A phenylalanine on a short helix marks the site considered here, on a sunflower (Helianthus annuus) protein of the B3-domain family of transcription factors. Beside it lie an arginine, a second helix and strands bearing further nonpolar side chains. The binder is a helical miniprotein of 79 residues. All structures and binding effects described here are computed, not measured, and may be mistaken.

Target sequence: MTETSSSIREPSFCRHLNRADEFIMALPSDATTKLWGVYKAPTNVLIETDDGRKFIVYISEAKGMFFLFNGWSDVITHLGIIFGSFVIFTPLDSTRFKLTYFVNGLLI

Starting binder sequence: NKKKFIEILRKIIRSLVEFLRKNSDENPEILNAIEAKMDDADKDELEKALAILFKLFLKKFDEDEFDKSVLSAAEKFDQ

Predicted starting complex, target first:
Amino acid sequence: MTETSSSIREPSFCRHLNRADEFIMALPSDATTKLWGVYKAPTNVLIETDDGRKFIVYISEAKGMFFLFNGWSDVITHLGIIFGSFVIFTPLDSTRFKLTYFVNGLLI
Amino acid sequence: NKKKFIEILRKIIRSLVEFLRKNSDENPEILNAIEAKMDDADKDELEKALAILFKLFLKKFDEDEFDKSVLSAAEKFDQ
Repeated sequence: MTETSSSIREPSFCRHLNRADEFIMALPSDATTKLWGVYKAPTNVLIETDDGRKFIVYISEAKGMFFLFNGWSDVITHLGIIFGSFVIFTPLDSTRFKLTYFVNGLLI
Repeated sequence: NKKKFIEILRKIIRSLVEFLRKNSDENPEILNAIEAKMDDADKDELEKALAILFKLFLKKFDEDEFDKSVLSAAEKFDQ
């Protein structure tokens, strides 16, 4: 048995960003339930981009929903992600996500 | 542009505090604490304050209403 079996192969999930999502972004509850269960999430996650960038982003909870806050704006601002963009998160394990994104070309 | 981002974030926070004072029955002590610190707060502190405001907001309102409040504040700043 190789050591690769530690990875979690949950399906990707996506978000079409509204304006508030540039600052605080709720995660779809069906995705977080599959990954963490209904009432437990890690304190933070690692978001990894195709170019090798890595960001620590903190998670909090409101009304049974988990959301990204502290650190998320670093992802947004460094990658040029704006509202109207479409982002895809692919779980690498319970605390790491690969981020792929399509930038709406309305901002320069 | 980091300075512009922080200015937008402060504007959003002020707008949310004002909205919650008028439209929520939350204890004002939390709102007062955020207002007292926001001019001197760094980006991390402002982001944490925004998360607190988001939690308070969602006690009575929904994500769509939150987005409308954020959009309105950001549009005024960008004009």

In the starting model, the binder's first helix meets the target's Phe23, its third crosses the strands carrying the target's Phe67, Phe69 and Asn70, and its fourth runs past the target's Arg19 and Ala20. Every change is made in the binder and compared with the working design, the best sequence up to that point.

## Design 1: Leu50Tyr and Asp78Glu

Our model suggests that Leu50Tyr with Asp78Glu greatly hinders recognition of the target. Binder Leu50 rests against the target's Phe23 and Ile24, while binder Asp78 forms a salt bridge with target Arg19. The variant has no reliable bound model. Glutamate preserves the charge, which casts suspicion on the bulkier tyrosine, but the changes are not separated. Both are dropped.

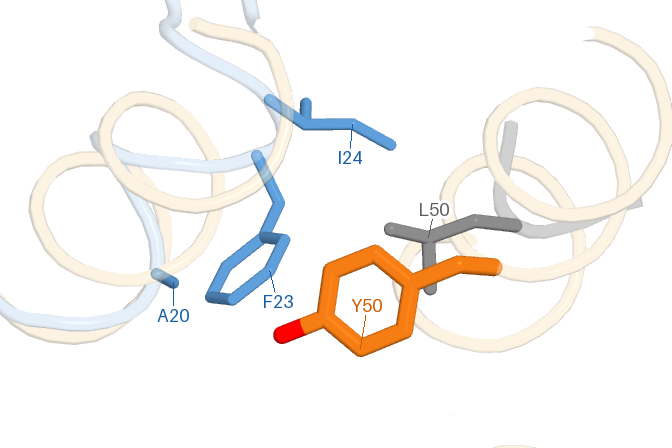
Leu50Tyr is overlaid on the earlier pose near target Ala20, Phe23 and Ile24, with the old side chain gray, the new one orange and target residues blue. Dashes in these pictures mark polar contacts in a single prediction; the discussion ignores those that don't recur across predictions.

## Design 2: Lys48Trp and Phe54Leu

For Lys48Trp with Phe54Leu, predicted binding is much lower. On the binder's third helix, Lys48 lies against target Asn70, and Phe54 covers target Ile24, Met65 and Phe67. One change adds a large ring and the other removes a ring. With no dependable complex to inspect, neither can be singled out, and the pair is discarded.

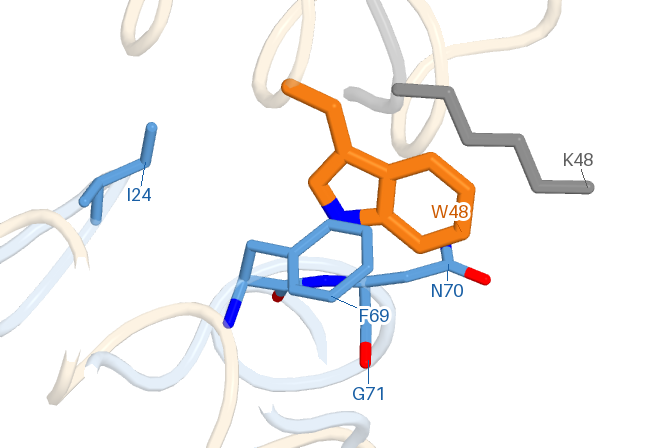
Lys48Trp is overlaid on the earlier pose beside target Ile24, Phe69, Asn70 and Gly71.

## Design 3: Ile12Ala

Following Ile12Ala, the binder is expected to bind far more weakly. Binder Ile12 reaches from the first helix to target Phe23, and the variant cannot be placed with confidence. Alanine probably leaves a gap beside the ring and may also loosen the binder's own core. Isoleucine stays.

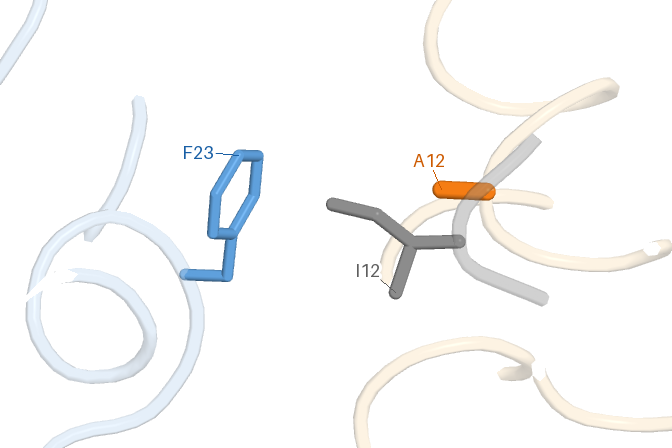
Ile12Ala is overlaid on the earlier pose next to target Phe23.

## Design 4: Lys59Arg, Phe66Val and Asp67Gln

For this binder, Lys59Arg, Phe66Val and Asp67Gln together severely hinder modelled binding. Binder Lys59 has no consistent target contact, but binder Phe66 touches target Ala20, and binder Asp67 lies by target Asn18 and hydrogen-bonds to the backbone of Arg19 and Ala20. No clear binding mode remains. A smaller valine or longer glutamine could unsettle the fourth helix, and the set is rejected.

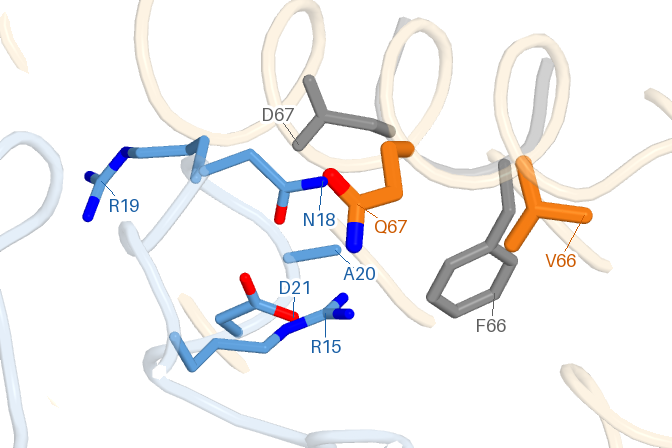
Asp67Gln and Phe66Val are overlaid on the earlier pose near target Arg15, Asn18, Arg19, Ala20 and Asp21.

## Design 5: Phe5Thr and Val70Leu

Phe5Thr with Val70Leu is a large predicted regression from the working design. Binder Phe5 spans target Phe23, Ser73 and Thr77, and binder Val70 nestles among target Arg19, Ala20 and Phe23. The variant's placement is uncertain. Threonine may cover too little surface, or leucine may need too much room. Neither is retained.

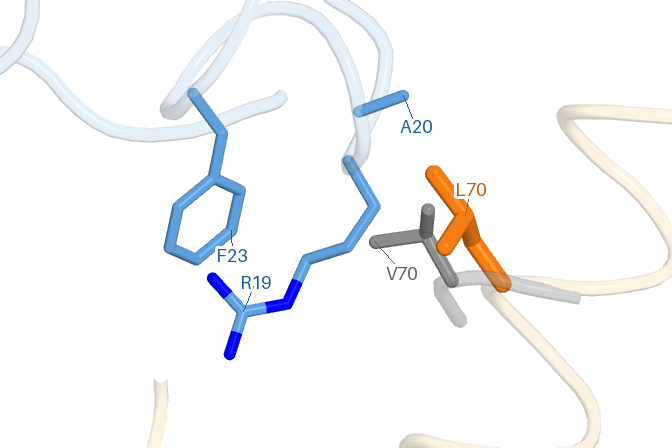
Val70Leu is overlaid on the earlier pose among target Arg19, Ala20 and Phe23.

## Design 6: Leu71Asp

The computed outcome for Leu71Asp is a heavy loss. Binder Leu71 leans on target Arg19, and with aspartate no trustworthy complex emerges. An acid might seem a natural partner, but arginine also has a hydrocarbon stem, and nonpolar contact is probably what this position supplies. Leucine is kept.

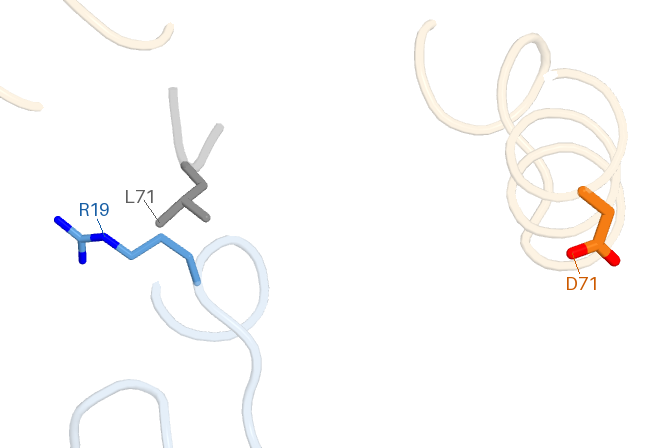
Leu71Asp is overlaid on the earlier pose beside target Arg19.

## Design 7: Leu50Arg

Our model suggests that Leu50Arg badly impairs recognition. The binder's contact with target Phe23 and Ile24 gives way to an unresolved binding mode. Arginine is longer than leucine and its charge is costly to bury, so it likely suits this nonpolar spot poorly. The working design stands.

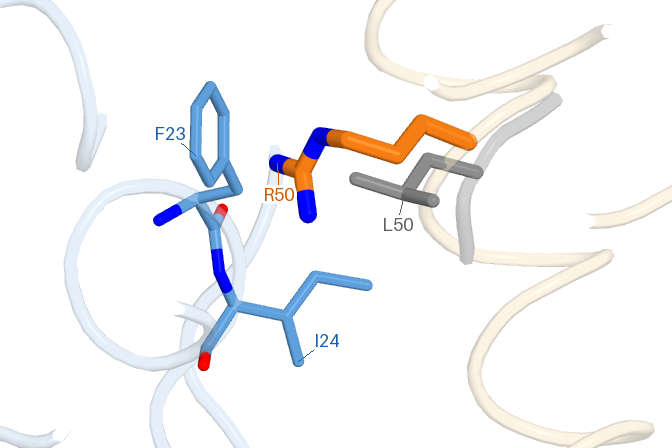
Leu50Arg is overlaid on the earlier pose against target Phe23 and Ile24.

## Design 8: Val70Phe

For Val70Phe, expected binding is far lower. Binder Val70 fits against target Arg19, Ala20 and Phe23, whereas the variant finds no convincing position. Both side chains are hydrophobic, so size is the likely problem, as it may be for leucine in design 5. Valine remains.

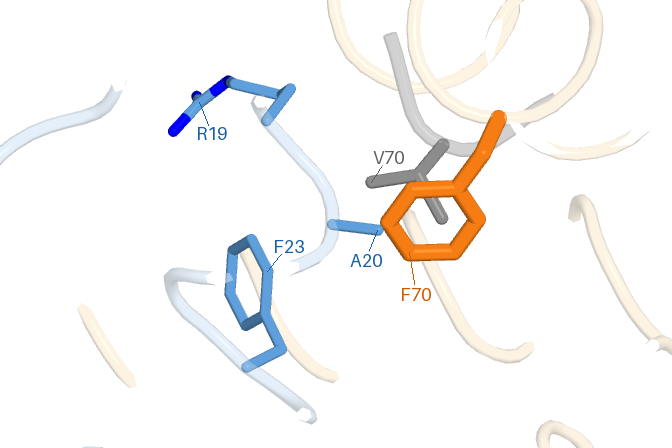
Val70Phe is overlaid on the earlier pose among target Arg19, Ala20 and Phe23.

## Design 9: Glu47Lys, Leu50Phe and Lys55Tyr

With Glu47Lys, Leu50Phe and Lys55Tyr, the binder is predicted to bind much more weakly. Binder Glu47 hydrogen-bonds to target Asn70, Ser73 and the Gly71 backbone. Binder Lys55 hydrogen-bonds to target Ser60 and lies over Ala62 and Phe67. The variant disturbs both polar sites and enlarges binder Leu50 beside target Phe23 and Ile24. No reliable complex shows which matters most, and all three changes are dropped.

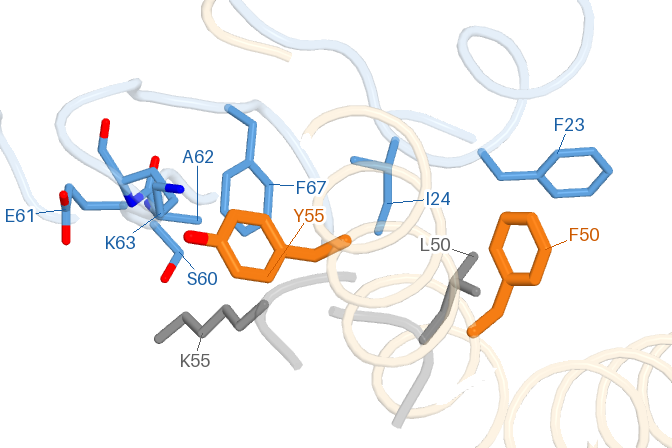
Lys55Tyr and Leu50Phe are overlaid on the earlier pose near target Phe23, Ile24, Ser60, Glu61, Ala62, Lys63 and Phe67.

## Design 10: Lys48Asn and Leu58Asp

Together, Lys48Asn and Leu58Asp greatly hinder predicted binding. Binder Lys48 meets target Asn70, while binder Leu58 only grazes target Ala62, Lys63 and Met65. The variant's pose is unresolved, and these modest contacts hardly explain the loss. Aspartate might destabilize the binder's third helix. The pair is set aside.

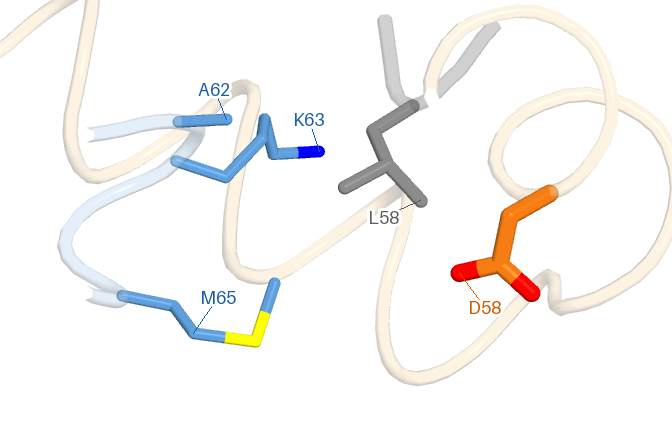
Leu58Asp is overlaid on the earlier pose near target Ala62, Lys63 and Met65.

## Design 11: Glu63Leu

Glu63Leu is a predicted improvement on the working design. Position 63, on the binder's fourth helix, touches target Met65 both before and after the change. The gain probably comes from a better chemical match, since leucine can lie against methionine without drawing a charge away from water. This sequence becomes the working design.

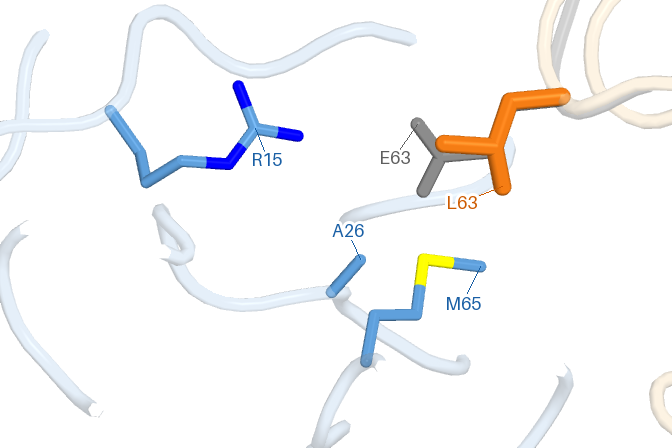
Glu63Leu is shown with target Arg15, Ala26 and Met65.

## Design 12: Phe5Leu and Ala74Glu

The modelled outcome for Phe5Leu with Ala74Glu is a large loss. Binder Leu5 still reaches target Phe23 but gives up the phenylalanine's contacts with target Ser73 and Thr77. Binder Glu74 replaces alanine's nonpolar contact with target Arg19 by a salt bridge. That bridge does not rescue the pair, though either change could be responsible, and neither is kept.

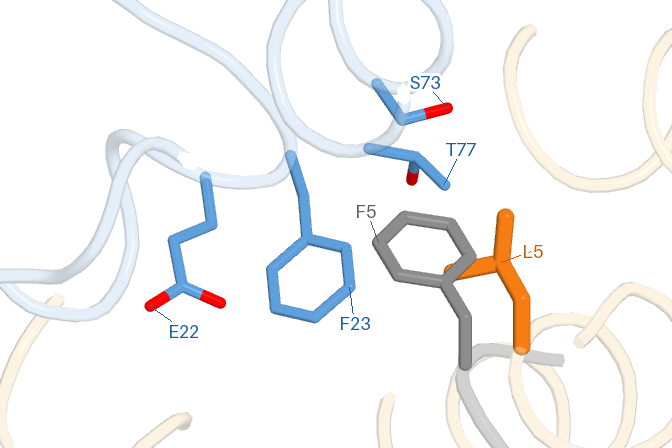
Phe5Leu is shown with target Glu22, Phe23, Ser73 and Thr77.

## Design 13: Phe54Leu and Ala74Ile

Our model suggests that Phe54Leu with Ala74Ile greatly enhances recognition. Binder Leu54 keeps contact with target Ile24 and Phe67 but releases Ala62, which phenylalanine touches in the working design. Binder Ile74 extends alanine's contact with target Arg19 to include Phe23.

The surroundings adjust too. Binder Leu58, Leu63 and Leu71 gain contacts with target Ala62, Phe67 and Ala20, respectively. Binder Ala51 leaves target Phe67, and the hydrogen bonds from binder Glu47 to target Gly71 and binder Lys55 to target Ser60 disappear. A better nonpolar fit seems to outweigh these losses. Both changes are carried forward and share the credit. Because Phe54Leu also appears in design 2, its effect should be judged with its accompanying changes.

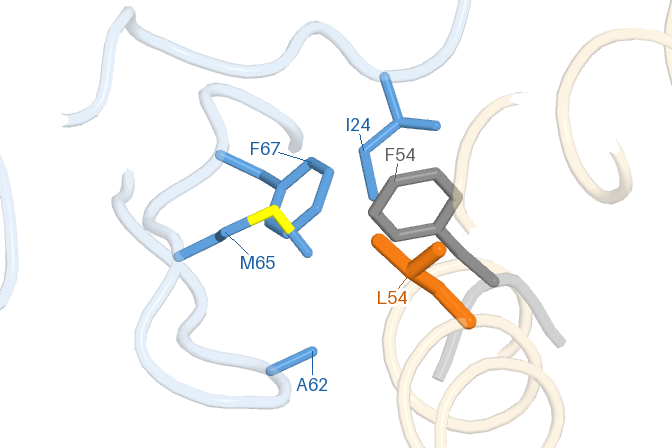
Phe54Leu is shown with target Ile24, Ala62, Met65 and Phe67.

## Design 14: Glu47Tyr

For Glu47Tyr, computed binding is much lower. Binder Glu47 lies against target Asn70 and hydrogen-bonds to it and to Ser73. With tyrosine, the complex is no longer well defined. A bulky ring probably cannot take the carboxylate's place among these polar groups, and the change is rejected.

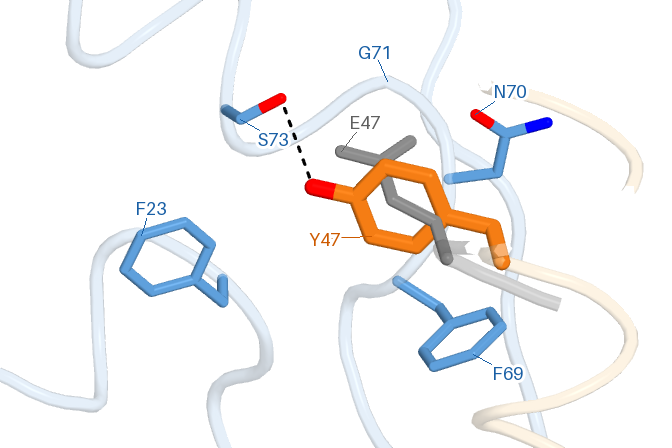
Glu47Tyr is shown with target Phe23, Phe69, Asn70, Gly71 and Ser73.

## Design 15: Ile6Val, Ile8Lys and Val70Thr

Following Ile6Val, Ile8Lys and Val70Thr, the binder is expected to bind far more weakly. Binder Ile6 makes no lasting target contact, binder Ile8 touches target Phe23, and binder Val70 now rests on target Ala20. The variant has no dependable pose. Two nonpolar contact residues become polar, a plausible cost, although Ile6Val could affect the fold. None is adopted.

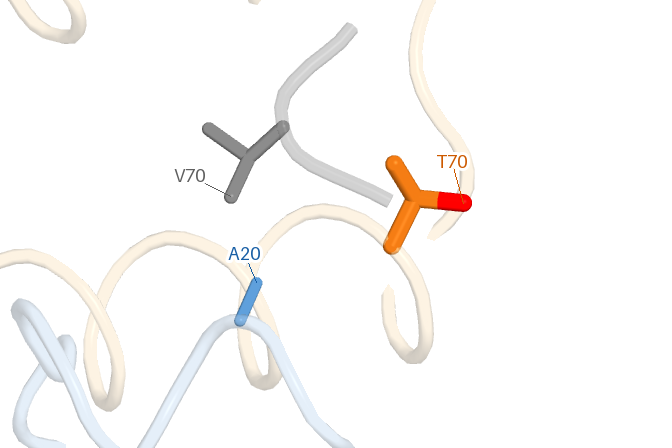
Val70Thr is overlaid on the earlier pose beside target Ala20.

## Design 16: Ile8Lys, Lys48Glu and Leu54Ile

For this binder, Ile8Lys, Lys48Glu and Leu54Ile hinder predicted binding. Each keeps its predecessor's partners: binder Lys8 meets target Phe23, Glu48 brushes target Phe69, and Ile54 touches target Ile24 and Phe67. Binder Asp67 gains a hydrogen bond to target Asn18, while binder Leu58 loses target Ala62. These shifts do not clearly explain the decline, but they show that Ile8Lys need not abolish the modelled complex. The working design is unchanged.

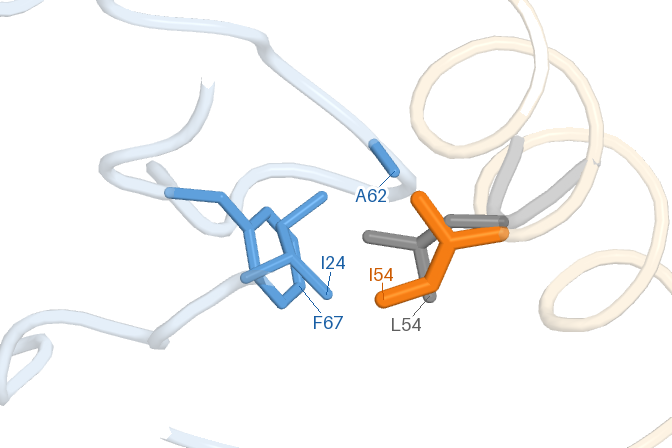
Leu54Ile is shown with target Ile24, Ala62 and Phe67.

## Design 17: Lys59Met

Lys59Met is a steep predicted regression. Binder Lys59 only skims target Lys63, yet the methionine variant cannot be reliably placed on the target. The contacts do not account for so large an effect. Lysine stays.

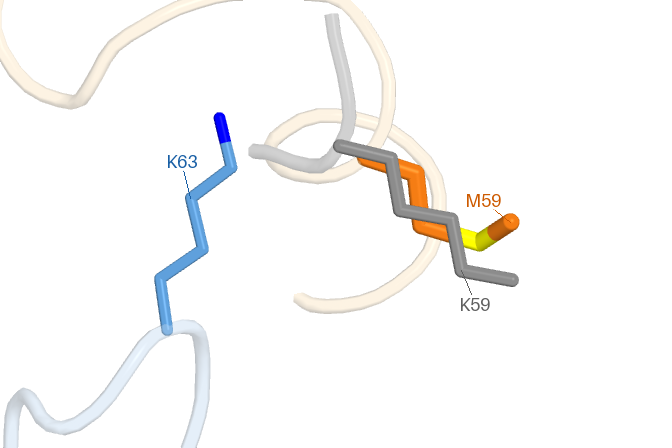
Lys59Met is shown beside target Lys63.

## Design 18: Leu9Ile, Glu47Asp and Leu58Phe

The predicted outcome for Leu9Ile, Glu47Asp and Leu58Phe is a large loss. Binder Ile9 has only a faint version of leucine's contact with target Phe23. Binder Asp47 touches target Phe69 and Asn70 but lacks glutamate's hydrogen bonds. Binder Phe58 keeps target Ala62 and trades Lys63 for Met65 and Phe67, while binder Leu63 gains target Ala26.

Meanwhile, binder Lys43 loses its bonds to target Ser73 and Asp74, and binder Asp44 its hydrogen bond to target Asn70. The larger ring may tilt the third helix away from these polar partners, though no change is isolated. The set is discarded.

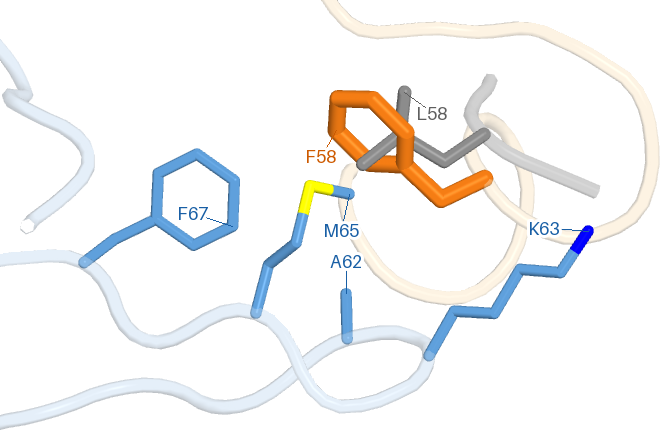
Leu58Phe is shown with target Ala62, Lys63, Met65 and Phe67.

## Design 19: Leu9Arg, Glu47Asp and Lys48Phe

Our model suggests that Leu9Arg, Glu47Asp and Lys48Phe together enhance recognition. Binder Arg9 preserves contact with target Phe23 and adds a hydrogen bond to target Ser73. Binder Asp47 no longer reaches that serine but still hydrogen-bonds to target Asn70. Binder Phe48 settles against target Phe69 and Asn70, where lysine merely brushes Phe69.

Binder Phe5 withdraws from target Phe23 and Ser73, and binder Lys43 also loses Ser73. Arginine appears to take over the serine while the new ring broadens the nonpolar contact. Since Glu47Asp also occurs in design 18, the gain belongs to the combination, and all three changes are kept.

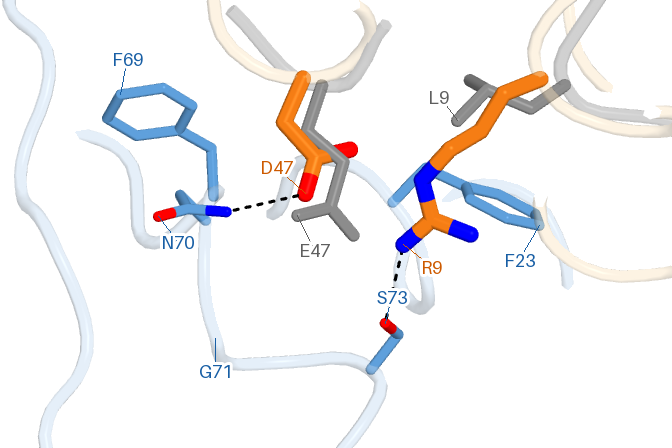
Glu47Asp and Leu9Arg are shown with target Phe23, Phe69, Asn70, Gly71 and Ser73.

## The resulting binder

Design 19 is the best overall, with a confidently modelled interface and far better predicted binding than the start. It carries Leu9Arg, Glu47Asp, Lys48Phe, Phe54Leu, Glu63Leu and Ala74Ile.

Final binder sequence: NKKKFIEIRRKIIRSLVEFLRKNSDENPEILNAIEAKMDDADKDELDFALAILLKLFLKKFDLDEFDKSVLSAIEKFDQ

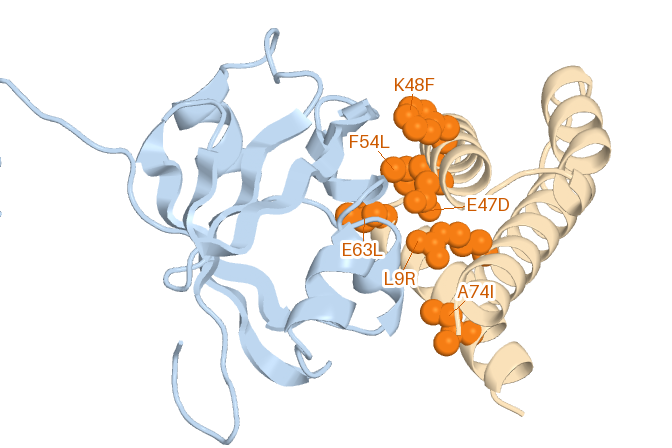
The final complex shows the target in pale blue, the binder in pale orange and side chains that differ from the start as orange spheres.

The predictions favor surrounding target Phe23 and Ile24 with well-fitted hydrocarbon, supplied by binder Ile8, Ile12, Leu50, Leu54, Phe66 and Ile74. Along target Arg19 and Ala20, they favor a small nonpolar residue at binder position 70 and larger aliphatic ones at 71 and 74, with Asp78 providing the salt bridge. Over the target's strands, binder Leu54, Leu58 and Leu63 cover Ala62 and Phe67, while Phe48 and Ala51 meet Phe69.

Polar partners complete the modelled interface: binder Arg9 with target Ser73, Lys43 with target Asp74, Asp44 and Asp47 with target Asn70, and Lys55 with target Glu61. Binder Asp67 ends up near the like charge of target Asp21, a possible liability.

Within the binder, the predictions argue against shrinking Ile12, introducing charge at Leu50 or Leu71, placing a ring at position 47 or 70, and replacing Lys59 with methionine. They favor nonpolar side chains sized to the available space, with charged groups where they can reach a polar partner without displacing that packing.